# Reshaping a minibinder for a DUF5776 protein

The target is a DUF5776 domain-containing protein from Levilactobacillus brevis, with this sequence: MSLTSSSQTFSTSSSTTKATTQKTNEQNVKQQLIKSLTKLGSVSFDTQSKTYTLTVTNQSLKKTIAALNQDPSQAKAAKWPKFTNNFAKTSQSLKQALGRGYTFVIRVGHQSPVLVYKDGFVTKNKFES

The starting design is a 64-residue minibinder: EEEEEAIEEAEEEMEKMEEFMKSFPSSSGPNENFIFFFYFFLTYLRKYIYYYLLYIYRYFIRRR

The predicted pose of the binder on its target:
């Protein structure tokens, strides 16, 4: 009579380790974005769509965006092209840090986005086509 | 004027960091190296944001 004890136990799950590492990186990136962007607004992350969203709450930036909605020719005076480019660099850095497929969105309140980026490219810019 | 110079310095540093990150081969260990560079990039982004908000407050919004 032989015992089958103790040696039957083993199932390995390598996919769990990979998913846990990526999820940890996503959370670390989220926390760094919250810290870095706190003067502009709040940052959220949706795991299903892989989307980081900056929701602007800063009053000066909201008023600037409102002025650009009324008169887009003021974009240069507001340094909007430089603002847009700096967040394209942020999206590029996000791609380097986490890989492809992550979206970065900037919106005011609950309105439709003014800027959308993916993989370092602007995919929507409300004030420039 | 001081805000504009600080903005330009922050933008130059972000551009240099972006170019440096692009020069790295994306082979082994992407999490450790690129997360570290992402962190440094964000320190310059924070400086840019601070001075940009001062700029728009002082020079764009104070119009009546």
């Amino acid at each position: 009579m032989s015992l089958t004890s103790s040696s039957q136990t083993f199932s390995t799950s390598s996919s769990t380790t990979k998913a846990t590492t990526q999820k940890t990186n996503e959370q670390n990136v989220k926390q760094q974005l919250i810290k870095s962007l706190t003067k502009l607004g709040s940052v959220s992350f949706d795991t299903q769509s892989k989307t980081y969203t900056l929701t602007v709450t800063n009053q000066s930036l909201k008023k600037t965006i409102a002025a650009l909605n009324q008169d887009p020719s003021q974009a240069k005076a507001a340094k909007w092209p430089k603002f847009t480019n700096n967040f394209a660099k942020t999206s590029q850095s996000l791609k380097q840090a986490l890989g492809r497929g992550y979206t970065f969105v900037i919106r005011v309140g609950h309105q439709s986005p003014v800027l959308v980026y993916k993989d370092g490219f602007v995919t929507k810019n409300k004030f420039e086509s | 004027e001081e805000e504009e110079e600080a903005i330009e310095e922050a933008e130059e540093e972000m551009e240099k960091m972006e170019e440096f990150m692009k020069s790295f081969p994306s082979s082994s260990g992407p999490n450790e190296n690129f997360i570290f560079f992402f962190y440094f990039f964000l320190t310059y982004l924070r400086k840019y944001i601070y001075y940009y908000l001062l700029y728009i407050y002082r020079y764009f919004i104070r119009r009546r």

All structures and binding effects here are computed estimates that only experiments could confirm.

The binder lays two helices against a largely helical target surface. Its second helix makes most of the contacts. Near one end, F38 sits among target V29, L33, S93, L94 and A97. In the middle, F41, L45 and I49 meet target T90, F87 and L40, respectively. Toward the other end, Y48, Y52 and Y55 hydrogen bond to the target backbone, and F60 rests among target T64, A67, Q74, A77 and A78. The binder's acidic first helix runs past the target lysines K79, K82 and K89.

Each round applies its changes to the best design so far, called the incumbent.

Round 1. The binder bearing E11->K, Y39->R and Y48->F is predicted to perform like the incumbent, so the starting design stays. Position 11 gives up its salt bridge to target K82 and its hydrogen bond to N86, while R39 only grazes target Q32. F48 cannot hydrogen bond to the backbone of target F83, but its ring lies against K82, F83 and N86. A new hydrogen bond from binder Y44 to target N86 may offset the losses.

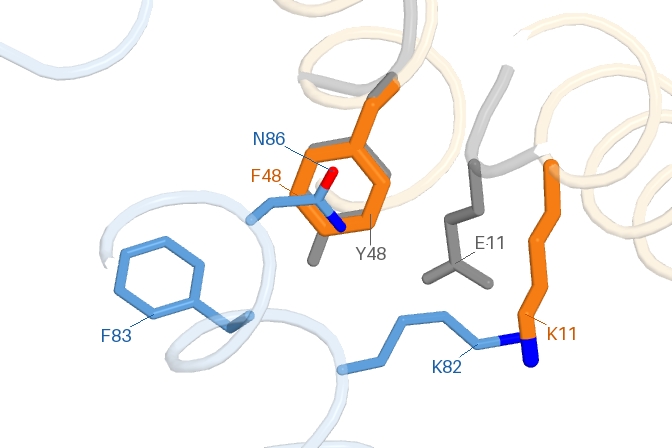
Y48->F and E11->K beside target K82, F83 and N86, with old side chains in gray, new ones in orange and target residues in blue. Here and below, any dashes link polar atoms that lie close in one sampled model; the discussion ignores those that don't recur across predictions.

Round 2. Following M14->T, K22->N and I49->E, the complex shows severely impaired predicted binding. No reliable bound arrangement emerges, so only the old contacts offer clues: M14 with target N86, K22 with Q92, and I49 with L40. Placing a charge against that leucine is a likely cost, though the three changes cannot be separated.

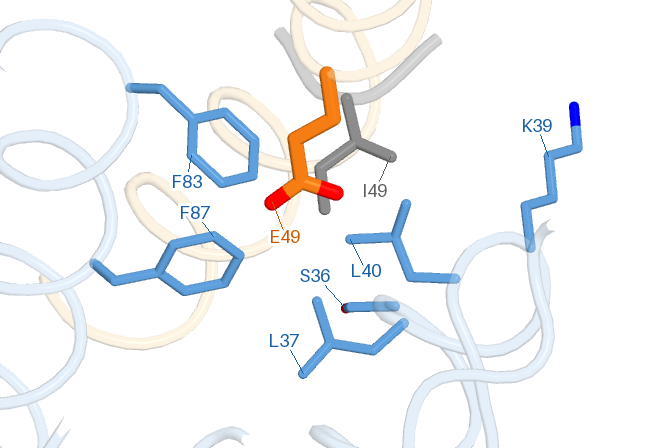
I49->E near target L37, L40, F83 and F87.

Round 3. The E15->W, E18->Q and Y52->F variant is expected to bind the target about as well, and is not kept. Neither W15 nor Q18 holds a lasting contact, whereas E18 leaned on target K89. F52 loses the hydrogen bond to the backbone of target A78 but keeps F83 and reaches L61, suggesting that the hydroxyl is dispensable in this setting.

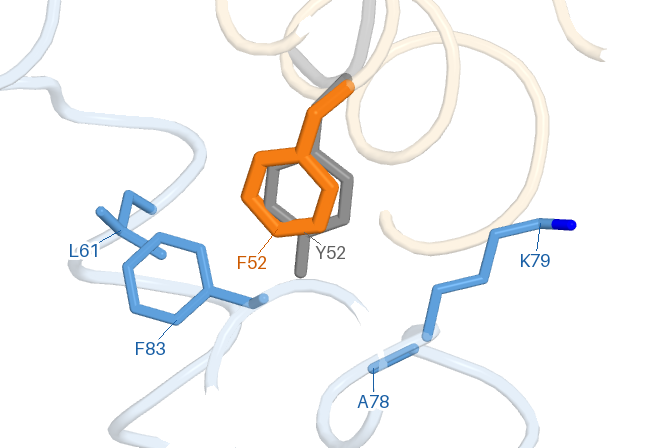
Y52->F among target L61, A78, K79 and F83.

Round 4. In modelled binding, the E15->D, L53->T and Y57->F variant is essentially unchanged, and the incumbent stands. D15 turns a glancing contact with target K89 into a salt bridge. T53 gives up most of leucine's packing against target K39, L40 and N58, and position 57 still only brushes S60. A gain and a loss may be cancelling.

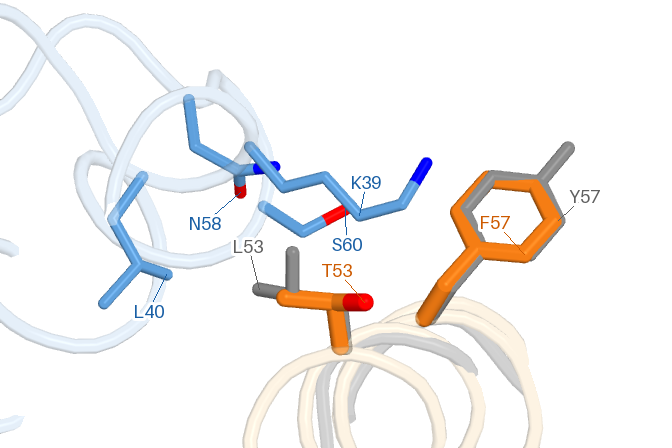
L53->T and Y57->F with target K39, L40, N58 and S60.

Round 5. With M17->I, Y52->F and Y55->F in place, predicted binding falls sharply. The binder cannot be placed with confidence. The two tyrosines hydrogen bonded to the backbone at target A78 and A77, while M17 had no stable contact with the target. Since round 3 tolerated Y52->F, the cause could be the loss of both hydroxyls together, or a disturbance of the binder's own fold by the branched isoleucine. The contacts do not settle it.

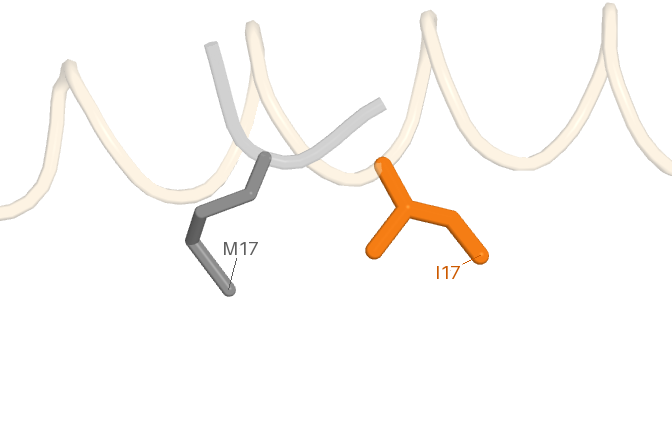
M17->I laid onto the incumbent's pose, with no target residue close enough to draw.

Round 6. The binder bearing I49->D, Y57->T and F60->V is predicted to underperform the incumbent by a wide margin. No convincing complex forms. Y57 had little contact to lose, so suspicion falls on the other two changes: an acid again replaces the isoleucine facing target L40, and valine is probably too small to cover the patch that F60 occupied.

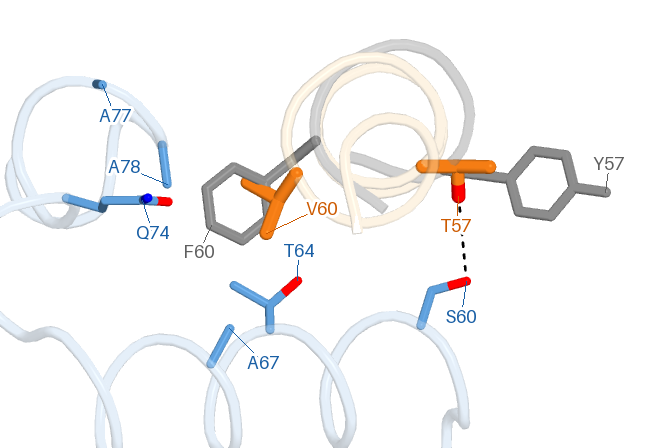
F60->V and Y57->T near target S60, T64, A67, Q74, A77 and A78.

Round 7. Following F34->Y, L53->F and I56->E, computed binding is greatly impaired. The binder's position becomes uncertain. In the incumbent, F34 touches target Q96, L53 lies against K39, L40 and N58, and I56 covers S60 and L61. A carboxylate beside target L61 may be costly to strip of water, and the larger ring at binder position 53 may add crowding.

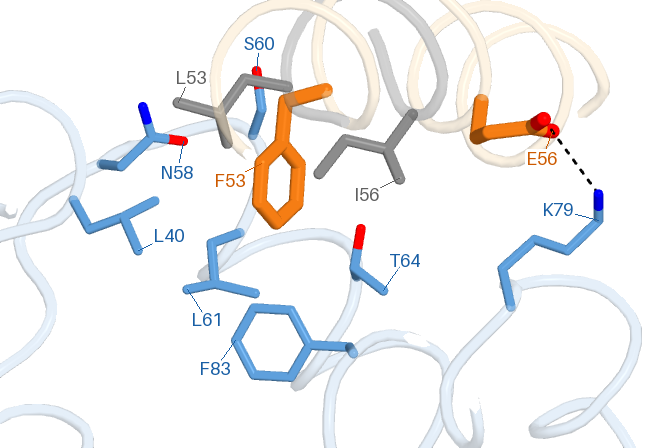
L53->F and I56->E beside target L40, N58, S60 and L61.

Round 8. The F38->D, Y48->I and I61->L variant is predicted to bind the target worse. D38 abandons the largely nonpolar pocket around target V29, L33 and L94, which offers little to a charge. I48 loses the backbone hydrogen bond and only skims target F83 and N86, while binder L61 preserves the contacts with S60 and K63. The binder shifts, bringing its F37 against target Q32 and S93. Lost aromatic packing is the likeliest explanation.

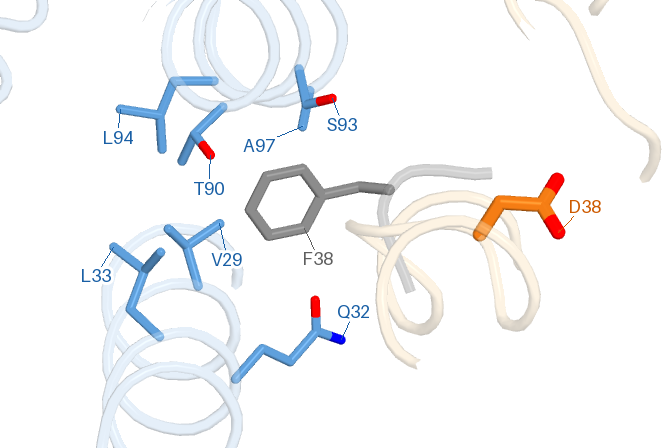
F38->D among target V29, L33, S93, L94 and A97.

Round 9. In predicted binding, the L45->K, R46->Y and Y55->D variant is heavily impaired. There is no dependable complex to inspect, but each change has a plausible cost. Lysine puts a charge where L45 met target F87, tyrosine replaces an arginine that hydrogen bonded to target S36, and aspartate removes the ring lying against target K79.

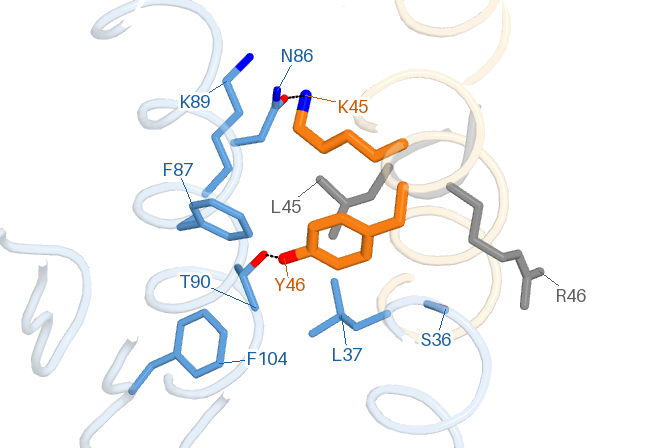
R46->Y and L45->K near target S36, L37, F87 and T90.

Round 10. With E11->P, I56->V and F60->L in place, computed binding falls. P11 loses the links to target K82 and N86 and may distort the first helix. V56 keeps target S60 but no longer reaches L61, and L60 retains only A78 from phenylalanine's broad patch. Round 1 tolerated losing the E11 contacts, which points toward the reduced packing or the proline itself.

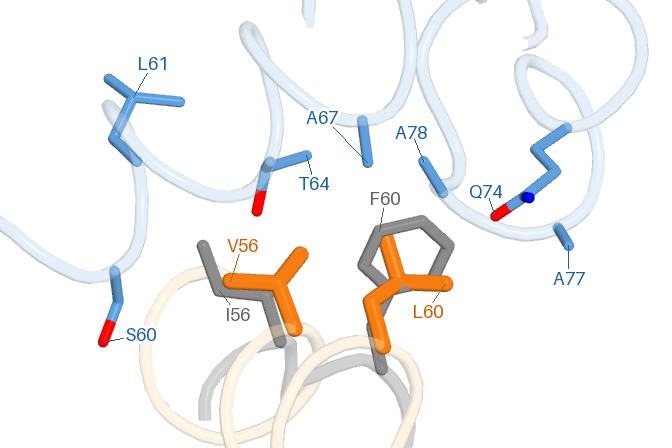
F60->L and I56->V with target S60, L61, T64, A77 and A78.

Round 11. The binder bearing F38->R, Y55->L and Y57->K is expected to fall far short of the incumbent. It settles into no trustworthy position. Arginine probably suits the nonpolar pocket of binder F38 poorly, much as aspartate appeared to. Removing Y55 from target A77 and K79 may contribute, as may added positive charge near a lysine-rich surface.

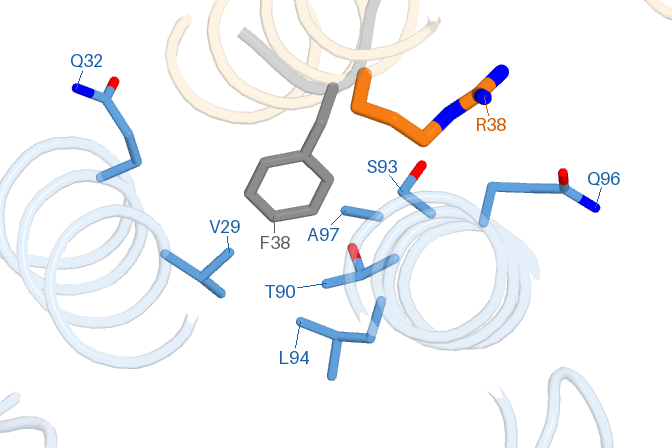
F38->R near target V29, S93, L94 and A97.

Round 12. Following Y39->F, I49->P and L53->Q, the complex shows much weaker modelled binding. Its geometry is too uncertain to read. The original residues touched target Q32, L40 and the K39/L40/N58 patch, respectively. Proline lacks the backbone NH that a helix needs for hydrogen bonding, so at position 49 it probably disrupts the middle of the main binding helix.

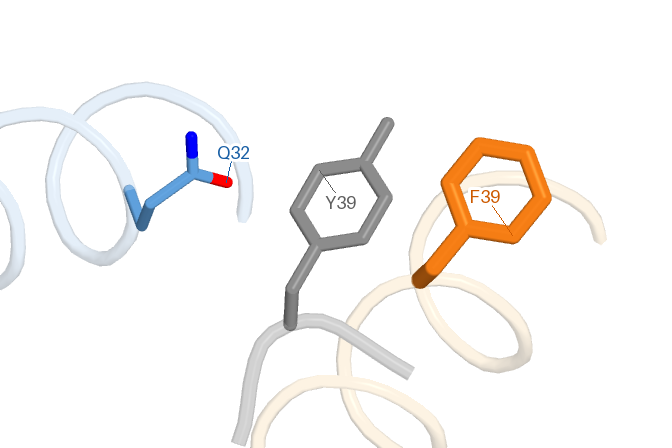
Y39->F laid onto the incumbent's pose, beside target Q32.

Round 13. The F41->L, Y55->L and I61->L variant is computed to bind the target less well. L41 hardly reaches target K89, T90 and S93, where phenylalanine made solid contact. L55 stays against target K79 but loses the hydrogen bond to the A77 backbone, and binder L61 again keeps its partners. Trading two broad rings for smaller side chains plausibly accounts for the decline.

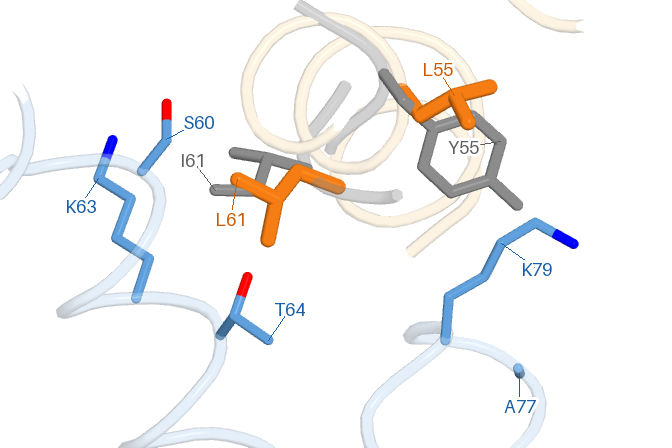
I61->L and Y55->L near target S60, K63, A77 and K79.

Round 14. In expected binding, the E11->N, F41->S and L45->A variant is badly impaired. N11 exchanges its links to target K82 and N86 for a hydrogen bond to K89. S41 merely grazes target S93, and A45 no longer reaches F87. Shrinking two hydrophobic residues on successive helical turns probably hollows out the centre of the interface.

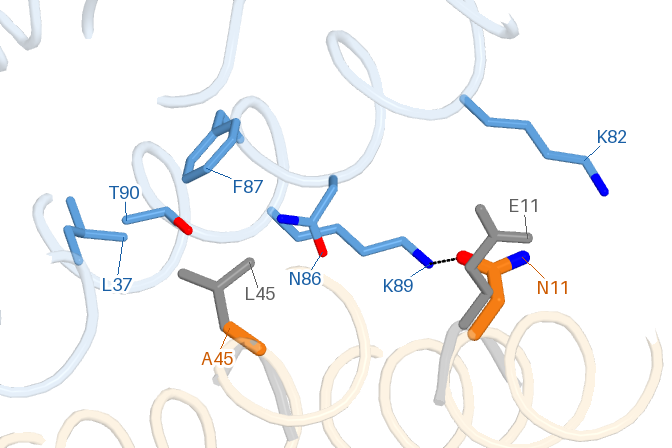
E11->N and L45->A with target K82, N86, F87 and K89.

Round 15. With E18->I, F34->M and Y55->F in place, predicted binding rises sharply, and all three changes pass into a new incumbent. I18 keeps the contact with target K89 and adds Q92, plausibly because isoleucine fits against the carbon stems of these long polar side chains. M34 still meets target Q96. F55 stays on target K79 without the hydrogen bond to A77, so that bond appears unnecessary, and its loss alone is unlikely to explain round 5. Position 18 shows the clearest new contact, but no variant isolates its contribution.

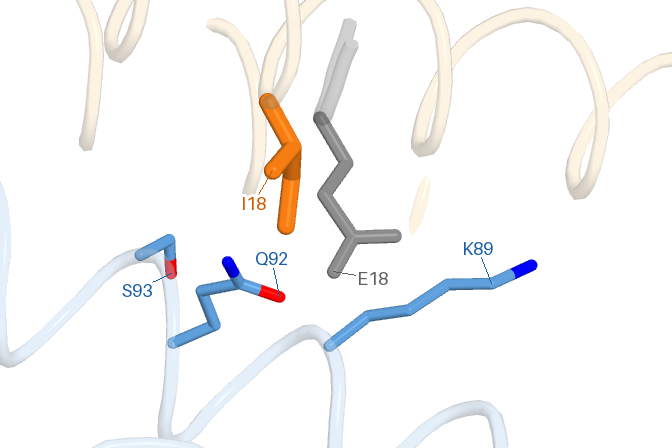
E18->I beside target K89, Q92 and S93.

Round 16. The binder bearing E15->D, R46->S and Y48->F is predicted to outperform the incumbent, and replaces it with all three changes. D15 forms a salt bridge with target K89, which glutamate scarcely touched. S46 hydrogen bonds to the backbone of target S36, the residue arginine also engaged. F48 trades its backbone hydrogen bond for added packing against target K82, and binder L42 and L45 gain target L33 and T90, respectively. E15->D and Y48->F each appeared in a neutral round, so their value may depend on what accompanies them.

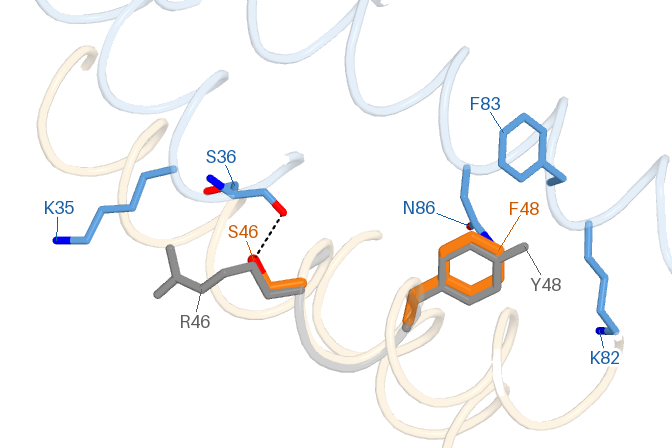
Y48->F and R46->S near target S36, K82, F83 and N86.

Round 17. Following E4->T, E11->D and F55->R, the complex shows far poorer predicted binding. T4 loses the incumbent's salt bridge to target K79, and R55 brings a positive charge close to that same lysine. Binder L45 also loses target F87 and T90. D11 forms salt bridges with both target K82 and K89, but these are apparently outweighed by the repulsion and lost contacts.

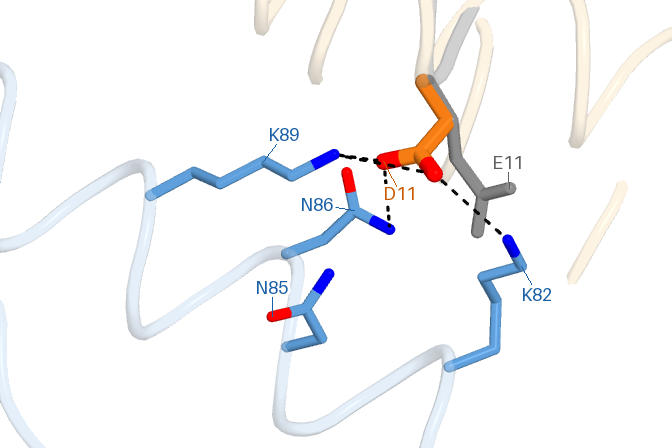
E11->D among target K82, N85, N86 and K89.

Round 18. The N31->D, F38->L and I56->T variant is expected to bind about as well as the incumbent, which stays. Loop position 31 has no persistent target contact before or after. L38 holds target V29, S93 and A97 while losing L33 and L94, so a smaller nonpolar residue seems adequate here. T56 replaces packing against target S60 and L61 with a hydrogen bond to S60, which may compensate.

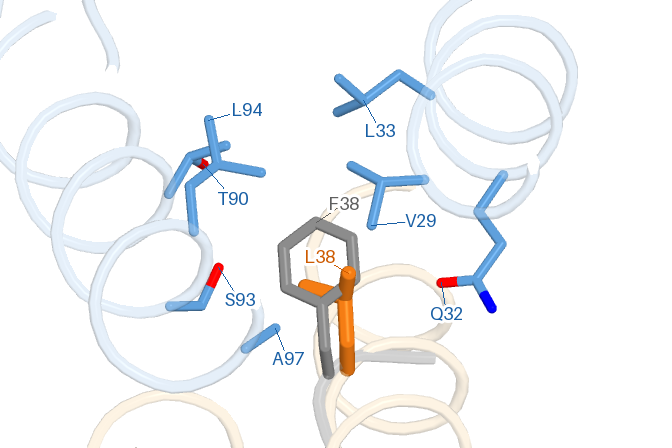
F38->L among target V29, L33, S93, L94 and A97.

Round 19. In computed binding, the E4->D, K22->R and M34->W variant is impaired, and it is set aside. D4 keeps the salt bridge to target K79, and W34 still touches Q96. R22 only brushes target Q92 and Q96, whereas lysine rested on Q92. Elsewhere, binder I18 loses target Q92 and S93, and F48 loses K82. The bulkier side chains may be nudging the helices out of their closest fit.

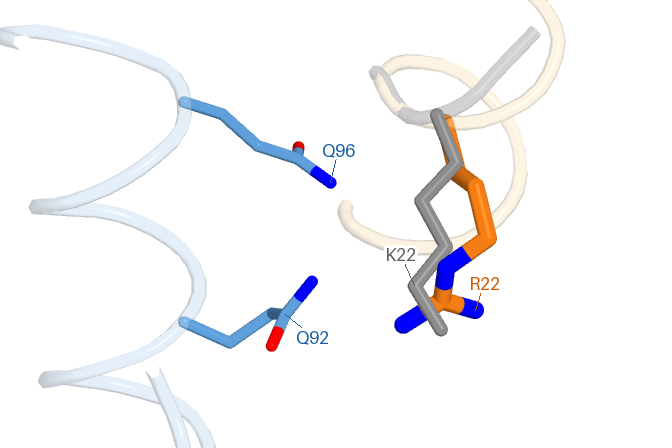
K22->R beside target Q92 and Q96.

The best design overall comes from round 16 and is predicted to bind far better than the start, with a confidently modelled interface. It carries E15->D, E18->I, F34->M, R46->S, Y48->F and Y55->F: EEEEEAIEEAEEEMDKMIEFMKSFPSSSGPNENMIFFFYFFLTYLSKFIYYYLLFIYRYFIRRR

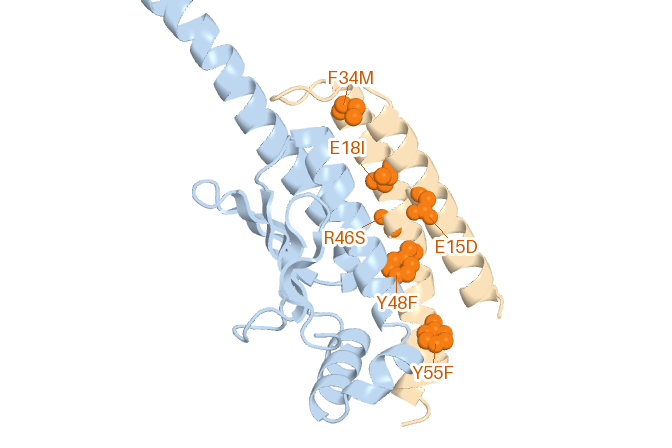
The final complex, with the target in pale blue, the binder in pale orange and the side chains that differ from the start as orange spheres.

For this target, the predictions favor a long hydrophobic face on the binder's second helix, carried by F38, F41, L45, I49 and F60. Leucine is tolerated at 38, whereas every variant that shrinks 41, 45 or 60 fares worse. Aromatic rings suit 48, 52 and 55, and each can lose its hydroxyl in at least one setting. Isoleucine or threonine serves at 56, and the best design has methionine at 34 and serine at 46. On the first helix, the favored combination is a nonpolar residue at 18 with acids at 4, 11 and 15, facing target K79, K82 and K89.

The predictions argue against charges at binder positions 38, 45, 49 and 56, positive charge beside target K79, proline within either helix, and added bulk at binder positions 22 and 34 together. Because the changes come in groups, these preferences are inferences, firmest where several rounds agree.